# Side-chain edits in a minibinder against NosL

The target was NosL, a nitrous oxide reductase accessory protein from Campylobacterota.

Target sequence: MKKIFLILSLFVLGLQANNLDPVYMIDISKYPKFNAKIVLKDNKEIMFCCPKSMFSFYFRPFEYIEYNIKEESDFKKLLVKDYLSGDWIDAKKAYYVFGSRVNGPKGDDLIPLKSKDHINIFMLKYGGSKILMFPDIKKRGYGLIKYLDLP

The site lay along a helical stretch of NosL and neighbouring loops, and the binder was a 70-residue minibinder with three helices.

Starting binder sequence: EEEEESEEEREERRKIKILLFLYLFDKLFGDPDDKNPFDDENFIKSLEKLSDEELDELLQALVKSYKKKQ

Predicted structure:
């Protein structure tokens, strides 16, 4: 009786606490192909519904004071999924297709891909107008996120 | 003049390669929620526009990936 009640309580709290994206408040389990993740230097993990959400957080950490982010070095790893294979990849080494026909959980997004073969195959199926790398995204900053959020 | 392959034969071979491409793409990367993976008109049209060399290169990449997963 007490064991079952404790297990159910932890399960409910775990689902509610771990499933909401901190930027858009979207259930991260709904769109698993789009998921992104930040690992902090204390190994705490932050899950995001999509790349756009992760980048929004990355550019504006002061909006999320509960995570106690003081500086860039507090971000240990940034991870996104290769859209074709679903493999987690380093967000700083990924290619990002802009302007494809793929809509993410919050509309237009940057679609991560791990290789040029995956870009070529992806663009055959879904189109795309531009390929960005992490330095291109960082240089454009939050302005790129605001553009992707336009209706 | 002396042609070993007619344009009709080349086109039929390309259709077979495109079908194989669609099959391998679905096996490697297919969305389990997609019930009609062979009905993507835009994808098929994009594959039809590839040169013979481009189609063969990308198909070879898929074949390699498929063999590694077996």
């Amino acid at each position: 009786m007490k064991k079952i009640f404790l297990i159910l309580s932890l399960f409910v709290l775990g689902l509610q606490a771990n499933n909401l994206d901190p930027v858009y408040m979207i259930d991260i389990s709904k769109y698993p192909k789009f998921n992104a993740k930040i690992v902090l230097k204390d190994n705490k993990e932050i899950m995001f519904c999509c790349p756009k959400s992760m980048f929004s957080f990355y550019f504006r950490p002061f909006e999320y004071i509960e995570y106690n982010i003081k500086e860039e070095s507090d971000f240990k790893k940034l991870l996104v999924k290769d859209y074709l294979s679903g493999d987690w990849i380093d967000a700083k080494k990924a290619y990002y297709v802009f302007g494809s026909r793929v809509n993410g959980p919050k509309g237009d997004d940057l679609i991560p891909l791990k290789s040029k073969d995956h870009i070529n195959i992806f663009m055959l199926k879904y189109g795309g107008s531009k390929i960005l790398m992490f330095p291109d995204i960082k240089k454009r900053g939050y302005g790129l996120i605001k553009y992707l959020d336009l209706p | 003049e002396e042609e070993e392959e007619s344009e009709e034969e080349r086109e039929e071979r390309r259709k077979i390669k495109i079908l194989l491409f669609l099959y391998l793409f679905d096996k490697l990367f297919g969305d389990p929620d997609d019930k009609n993976p062979f009905d993507d008109e835009n994808f098929i049209k994009s594959l039809e526009k590839l040169s013979d060399e481009e189609l063969d290169e990308l198909l070879q990449a898929l074949v390699k990936s498929y063999k590694k997963k077996q």

On the target, the site comprised helical residues K33, D117, H118, N120, I121, L124, K125 and Y126, and loop residues L84, S85 and K114. All structures and binding effects described here were computational estimates, which only experiments could confirm.

## Helix 1, the following loop and helix 3

In round 1, F25Q was predicted to bind far worse than the starting design. F25, in binder helix 1, had rested against target L84, I121 and K125, whereas the glutamine variant could not be placed reliably. A polar amide was probably a poor substitute for a ring on this largely nonpolar surface.

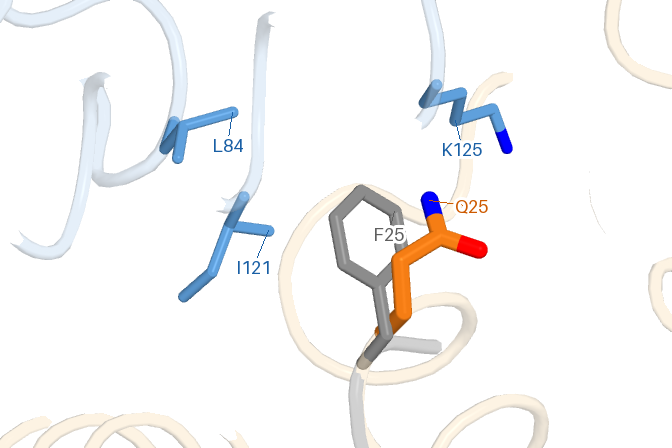
Binder edit F25Q beside target L84, I121 and K125, with the old side chain in gray, the new one in orange and target residues in blue. These views use one predicted model apiece and draw its polar contacts as dashes; a bond that most other predictions lack is treated as absent in the text.

Round 2 tried F29Y+D40E+L62P, and the modelled interface deteriorated sharply. Originally, binder F29 in helix 1 met target L84, S85 and H118, loop residue D40 formed a salt bridge with target K125, and L62 in helix 3 touched target I121. No dependable pose remained. Proline may have disrupted helix 3, but its effect could not be separated from those of the other edits.

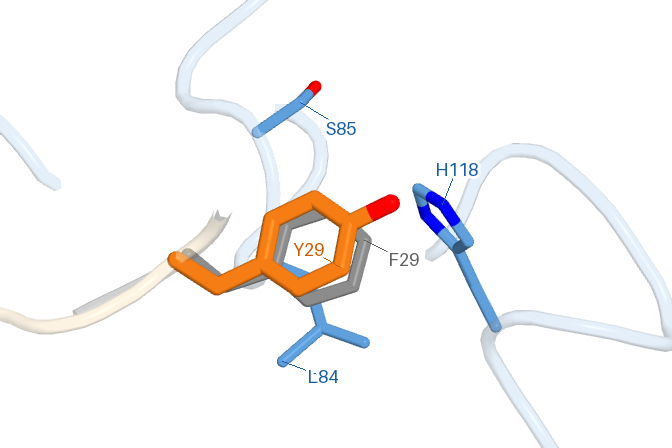
Binder edit F29Y with target L84, S85 and H118.

With F29K+D40R in round 3, computed binding went down. Binder K29 only grazed target K33, Y83 and L84, and R40 held no steady contact in place of the salt bridge. The binder shifted: its L28 reached target L84 and S85, its K35 met target Y31, and its S46 lost a hydrogen bond to the backbone of target L124. Either ring loss or charge reversal near target K125 could have been responsible. The starting sequence remained the working design.

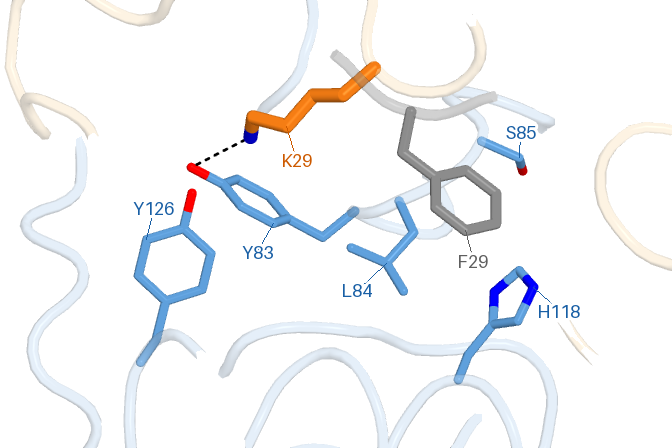
Binder edit F29K with target Y83, L84, S85 and H118.

Round 4 introduced F25Y+L62I+K68E, and the modelled interface improved. Binder Y25 retained target I121 from the three contacts of F25, I62 touched I121 as the leucine had, and position 68 in helix 3 had no steady partner before or after. Elsewhere, binder D31 gained a salt bridge to target K33, while binder L47 and L58 settled against target L124 and I121, respectively. These additions may have explained the gain, although no single edit could be credited. All three edits entered the working design.

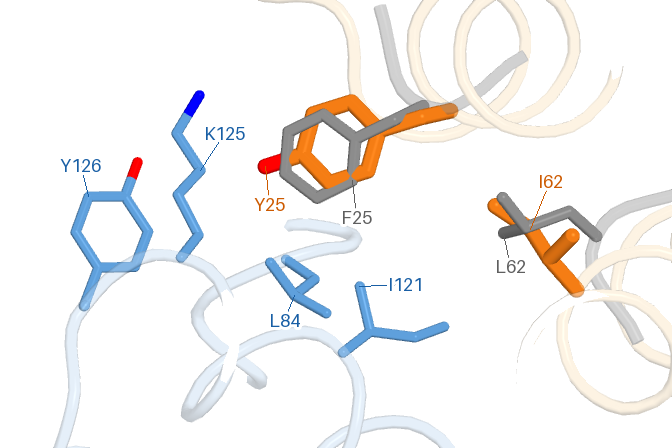
Binder edits F25Y+L62I with target L84, I121, K125 and Y126.

Y25H+D31H+F43Y, in round 5, was expected to reduce affinity greatly. In a shifted pose, binder H25 lay against target K125 instead of I121, and H31 lacked the salt bridge to target K33. Y43, in binder helix 2, preserved the contacts with target L124 and K125. The smaller, more polar ring at 25 and the missing negative charge at 31 were both plausible causes.

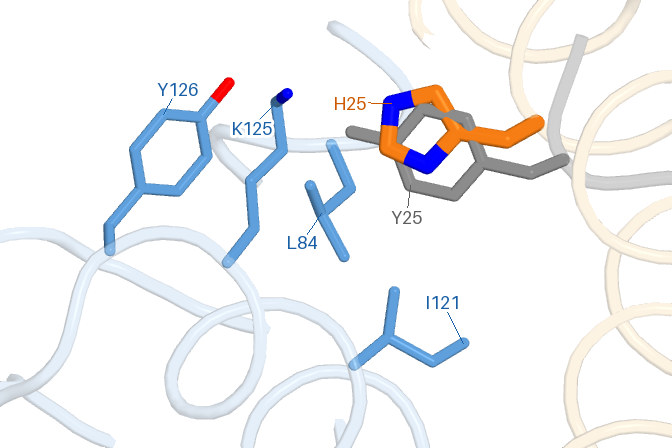
Binder edit Y25H with target L84, I121, K125 and Y126.

Round 6 tested F29L alone, and computed binding went down steeply. In the working design, F29 spanned target L84, S85, H118 and I121; leucine reached only L84. A new salt bridge between binder E68 and target K114 did not make up the loss. Nonpolar character alone thus appeared insufficient where a broad ring had bridged the target's loop and helix.

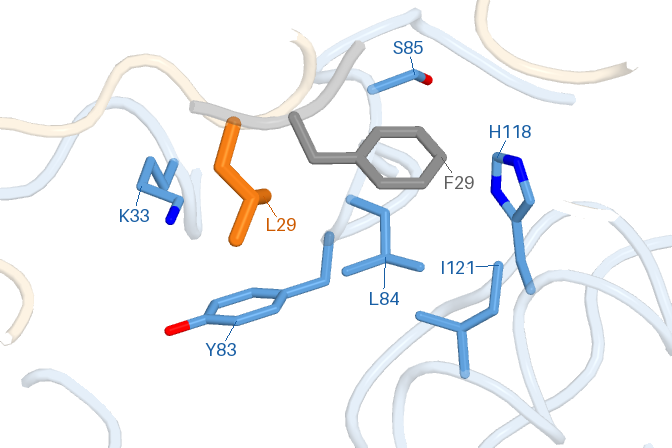
Binder edit F29L with target L84, S85, H118 and I121.

## The surface around target I121 and L124

The round 7 variant, D39E+L58Y, was predicted to bind better. Binder loop position 39 made no lasting contact with either side chain. In helix 3, Y58 kept the leucine's contacts with target N120 and I121 and extended to L124, while binder S46 regained its hydrogen bond to that residue's backbone. Wider coverage by the tyrosine ring was the likelier explanation, though it was not tested alone. Both edits were carried forward.

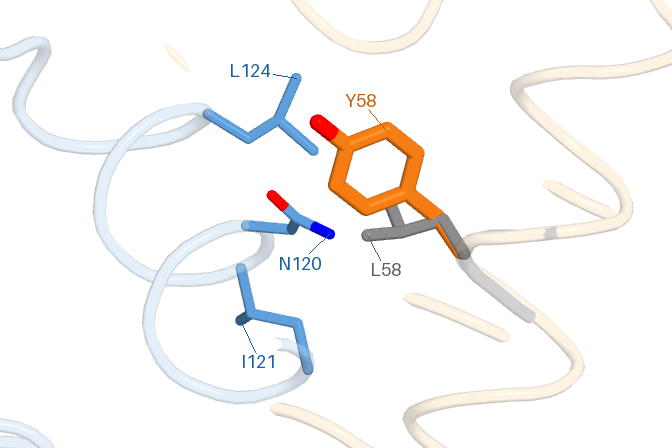
Binder edit L58Y with target N120, I121 and L124.

In round 8, Y25L made the modelled interface deteriorate markedly. Binder Y25 had been lying against target I121 and K125, but leucine merely brushed these and L84. Binder F29 also lost target H118 and I121, and the S46 hydrogen bond disappeared. New contacts from binder D34, S65 and E68 to target Y126, H118 and K114, respectively, did not compensate. The ring at 25 may therefore have helped seat its neighbour at 29.

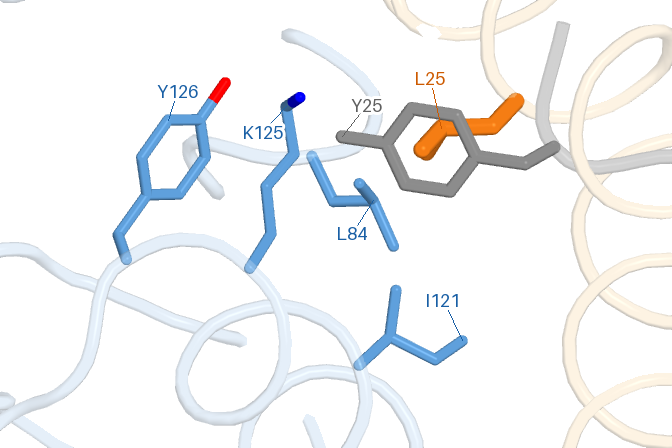
Binder edit Y25L with target L84, I121, K125 and Y126.

Round 9 combined L47P+Y58V+I62V, and computed binding fell far below that of the working design. Binder L47 in helix 2 had touched target L124, Y58 had covered target N120, I121 and L124, and I62 had met I121. The variant had no trustworthy placement. A proline within a helix and two smaller side chains could each have undermined this nonpolar packing.

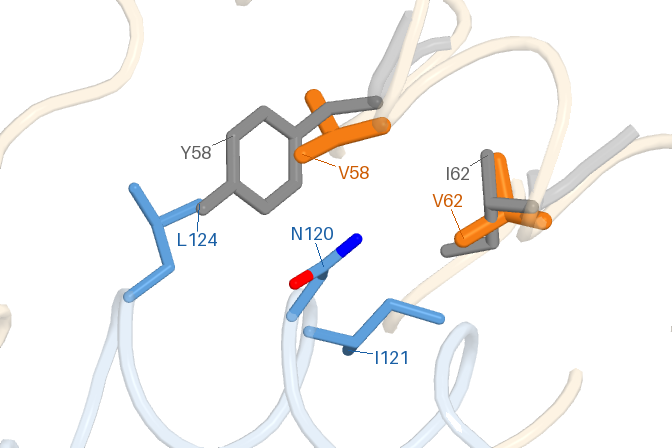
Binder edits Y58V+I62V with target N120, I121 and L124.

For Y25E+D34T+L50M in round 10, the prediction was much worse binding. Beforehand, binder Y25 contacted target I121 and K125, loop residue D34 formed a hydrogen bond to target Y126, and loop residue L50 leaned on target L124. The new pose was too uncertain to interpret. Placing a carboxylate against target I121 was probably costly, but the two loop edits may also have contributed.

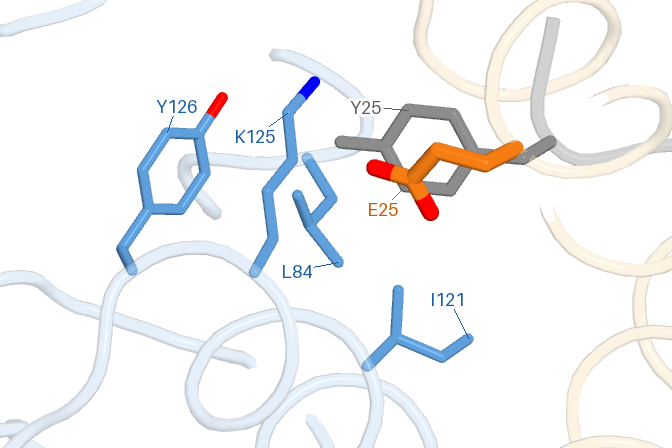
Binder edit Y25E with target L84, I121, K125 and Y126.

The single edit F21H, in round 11, was expected to reduce affinity substantially. F21 in binder helix 1 had packed against target I121, whereas histidine only skimmed target L124. Binder Y58 lost its contact with I121 as well, suggesting that the nonpolar phenyl ring supported a cluster of side chains around that target residue.

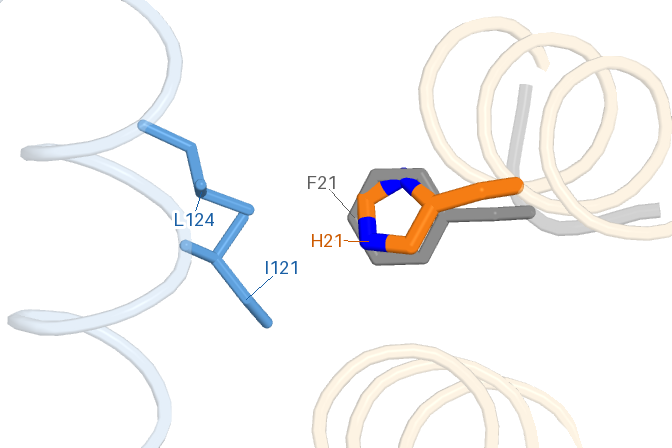
Binder edit F21H with target I121 and L124.

Round 12 paired F21Y+F29L, and the modelled interface deteriorated severely. The two binder phenylalanines had shared target I121, with F29 also covering target L84, S85 and H118. No reliable complex emerged after their replacement. Because F29L had already been damaging alone, this round did not establish whether position 21 could accept tyrosine.

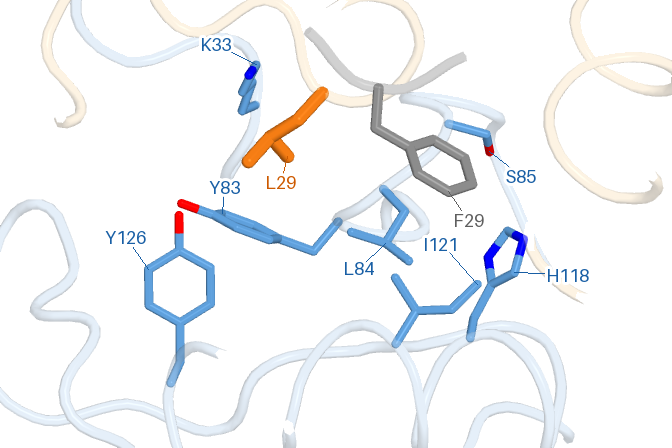
Binder edit F29L with target residues including L84, S85, H118 and I121.

After L47Y+L50V in round 13, computed binding went down heavily. Both binder leucines had rested on target L124, and the variant could not be positioned with confidence. Enlarging one side chain while shortening the other may have spoiled their fit around that residue, although the separate effects were unknown.

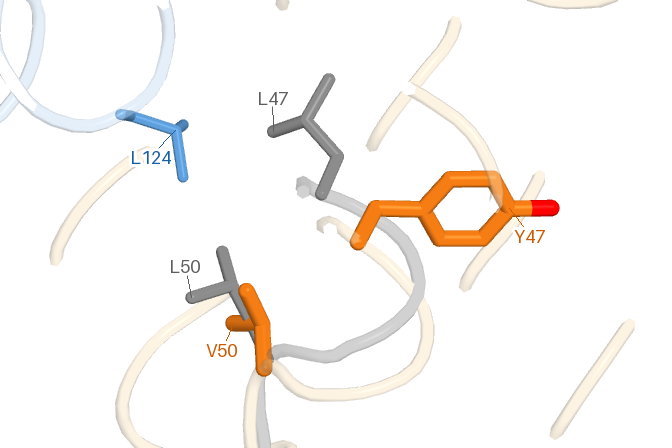
Binder edits L47Y+L50V beside target L124, with the variant superimposed on the earlier design's pose.

Round 14 brought Y25A+Y58V, which was predicted to bind far worse. Between them, the binder tyrosines had covered target N120, I121, L124 and K125. The variant yielded no convincing pose, plausibly because alanine and valine were too small to cover the same surface.

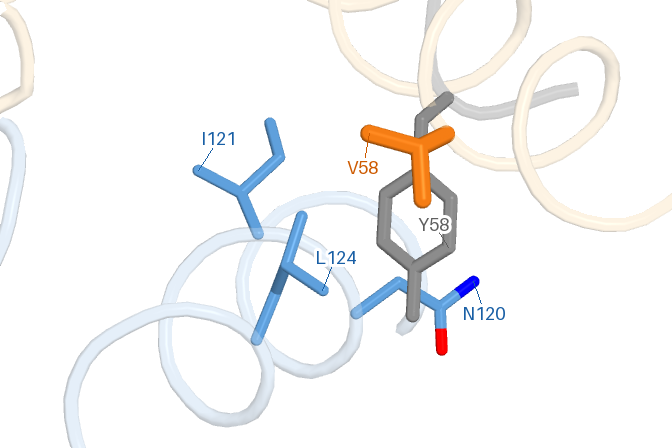
Binder edit Y58V with target N120, I121 and L124.

## Contacts from the target's L84 loop to its helix

In round 15, F29M lowered computed binding. Methionine touched target Y83 and L84, giving up the ring's contacts with S85, H118 and I121. Binder L28 moved onto target L84 and S85, and binder S65 gained a hydrogen bond to target H118, while binder S46 lost its own. The penalty was smaller than for F29L, perhaps because L28 partly filled in, as it may have done in round 3.

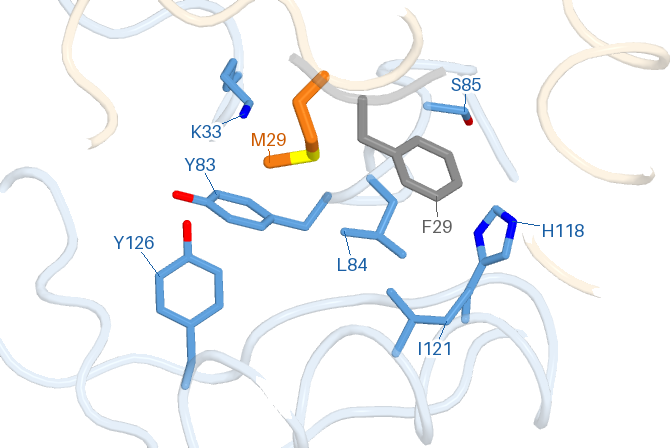
Binder edit F29M with target Y83, L84, S85, H118 and I121.

Y25V followed in round 16, with a large deterioration of the modelled interface. Where binder Y25 had reached target I121 and K125, valine made no persistent contact. Together with the glutamine and leucine results, this suggested that the position needed the reach and flat face of a large aromatic side chain.

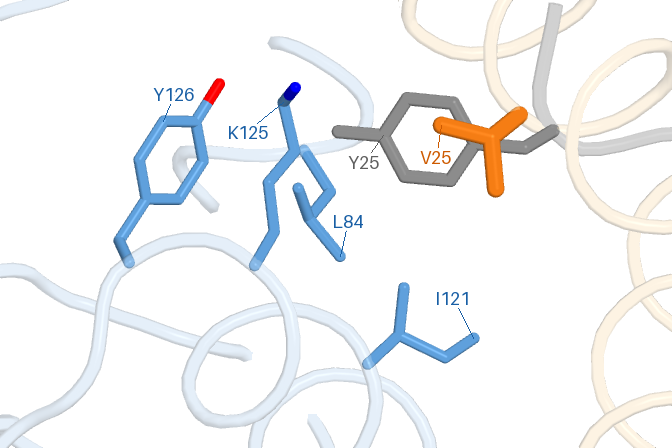
Binder edit Y25V with target L84, I121, K125 and Y126.

Round 17 tested F43R, an edit expected to reduce affinity sharply. F43 in binder helix 2 had lain across target L124 and K125, and the arginine variant had no well-defined placement. The edit probably removed useful nonpolar packing while bringing a positive charge close to the target lysine.

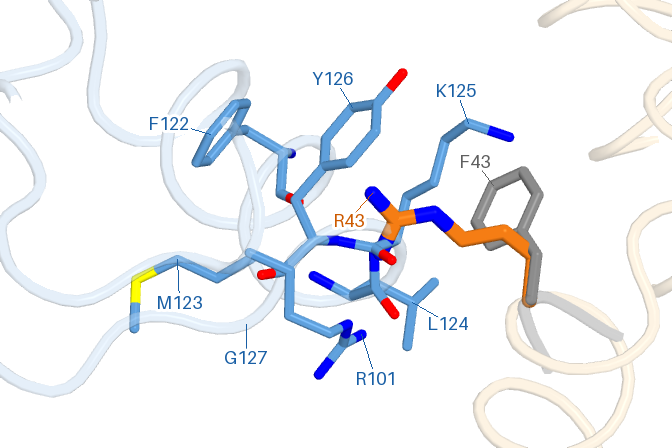
Binder edit F43R near target R101, L124 and K125, with the variant overlaid on the earlier design's pose.

With K64R in round 18, computed binding went up. Both lysine and arginine at this position in binder helix 3 formed a salt bridge with target D117. Binder S65 gained a hydrogen bond to target H118, while binder S46 lost its bond to the target backbone and Y58 lost contact with target I121. Arginine's guanidinium group may have paired more favorably with the carboxylate, but these mixed changes did not clearly explain the gain. The edit was kept.

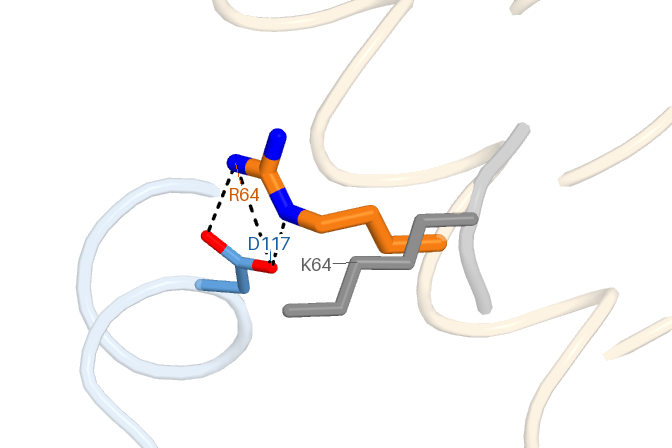
Binder edit K64R with target D117.

## The whole interface

The best design overall was the working design after round 18, carrying F25Y+D39E+L58Y+L62I+K64R+K68E. It was predicted to bind far better than the starting design, and its interface was modelled with confidence.

Final binder sequence: EEEEESEEEREERRKIKILLFLYLYDKLFGDPDDKNPFEDENFIKSLEKLSDEELDEYLQAIVRSYKEKQ

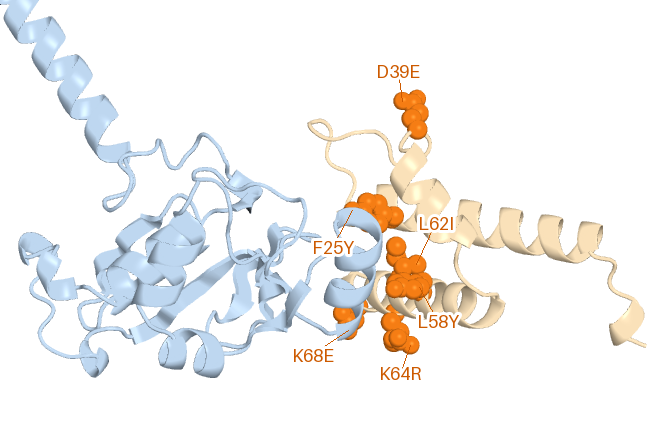
The final complex, with the target in pale blue, the binder in pale orange and side chains that differ from the start as orange spheres.

The predictions favored large aromatic side chains along binder helix 1: phenylalanine at 21 and 29, and tyrosine or phenylalanine at 25. All three converged on target I121, with F29 extending across target L84, S85 and H118. A second nonpolar group, binder F43, L47, L50 and Y58, surrounded target L124, while binder I62 added packing against target I121. Y25, Y58 and I62 each arrived with other edits, so their individual benefits remained inferences, and E39 and E68 had no steady target contact.

Around this centre, the predictions favored complementary polar groups, most directly arginine over lysine at binder position 64, opposite target D117. The best model also paired binder D31 and D40 with target K33 and K125, and included hydrogen bonds from binder D34 and S65 to target Y126 and H118.

The clearest changes to avoid were histidine at 21 and nonaromatic side chains at 25, 29 or 43; at 25 and 29, even nonpolar replacements lowered computed binding. Helical prolines, smaller side chains at 58 and 62, replacement of the leucines at 47 and 50, and loss of the acidic loop contacts were also disfavored, though only in combinations. Overall, the predictions favored broad rings and closely fitted aliphatic side chains over target L84, I121 and L124, bordered by charges opposite to the target's own.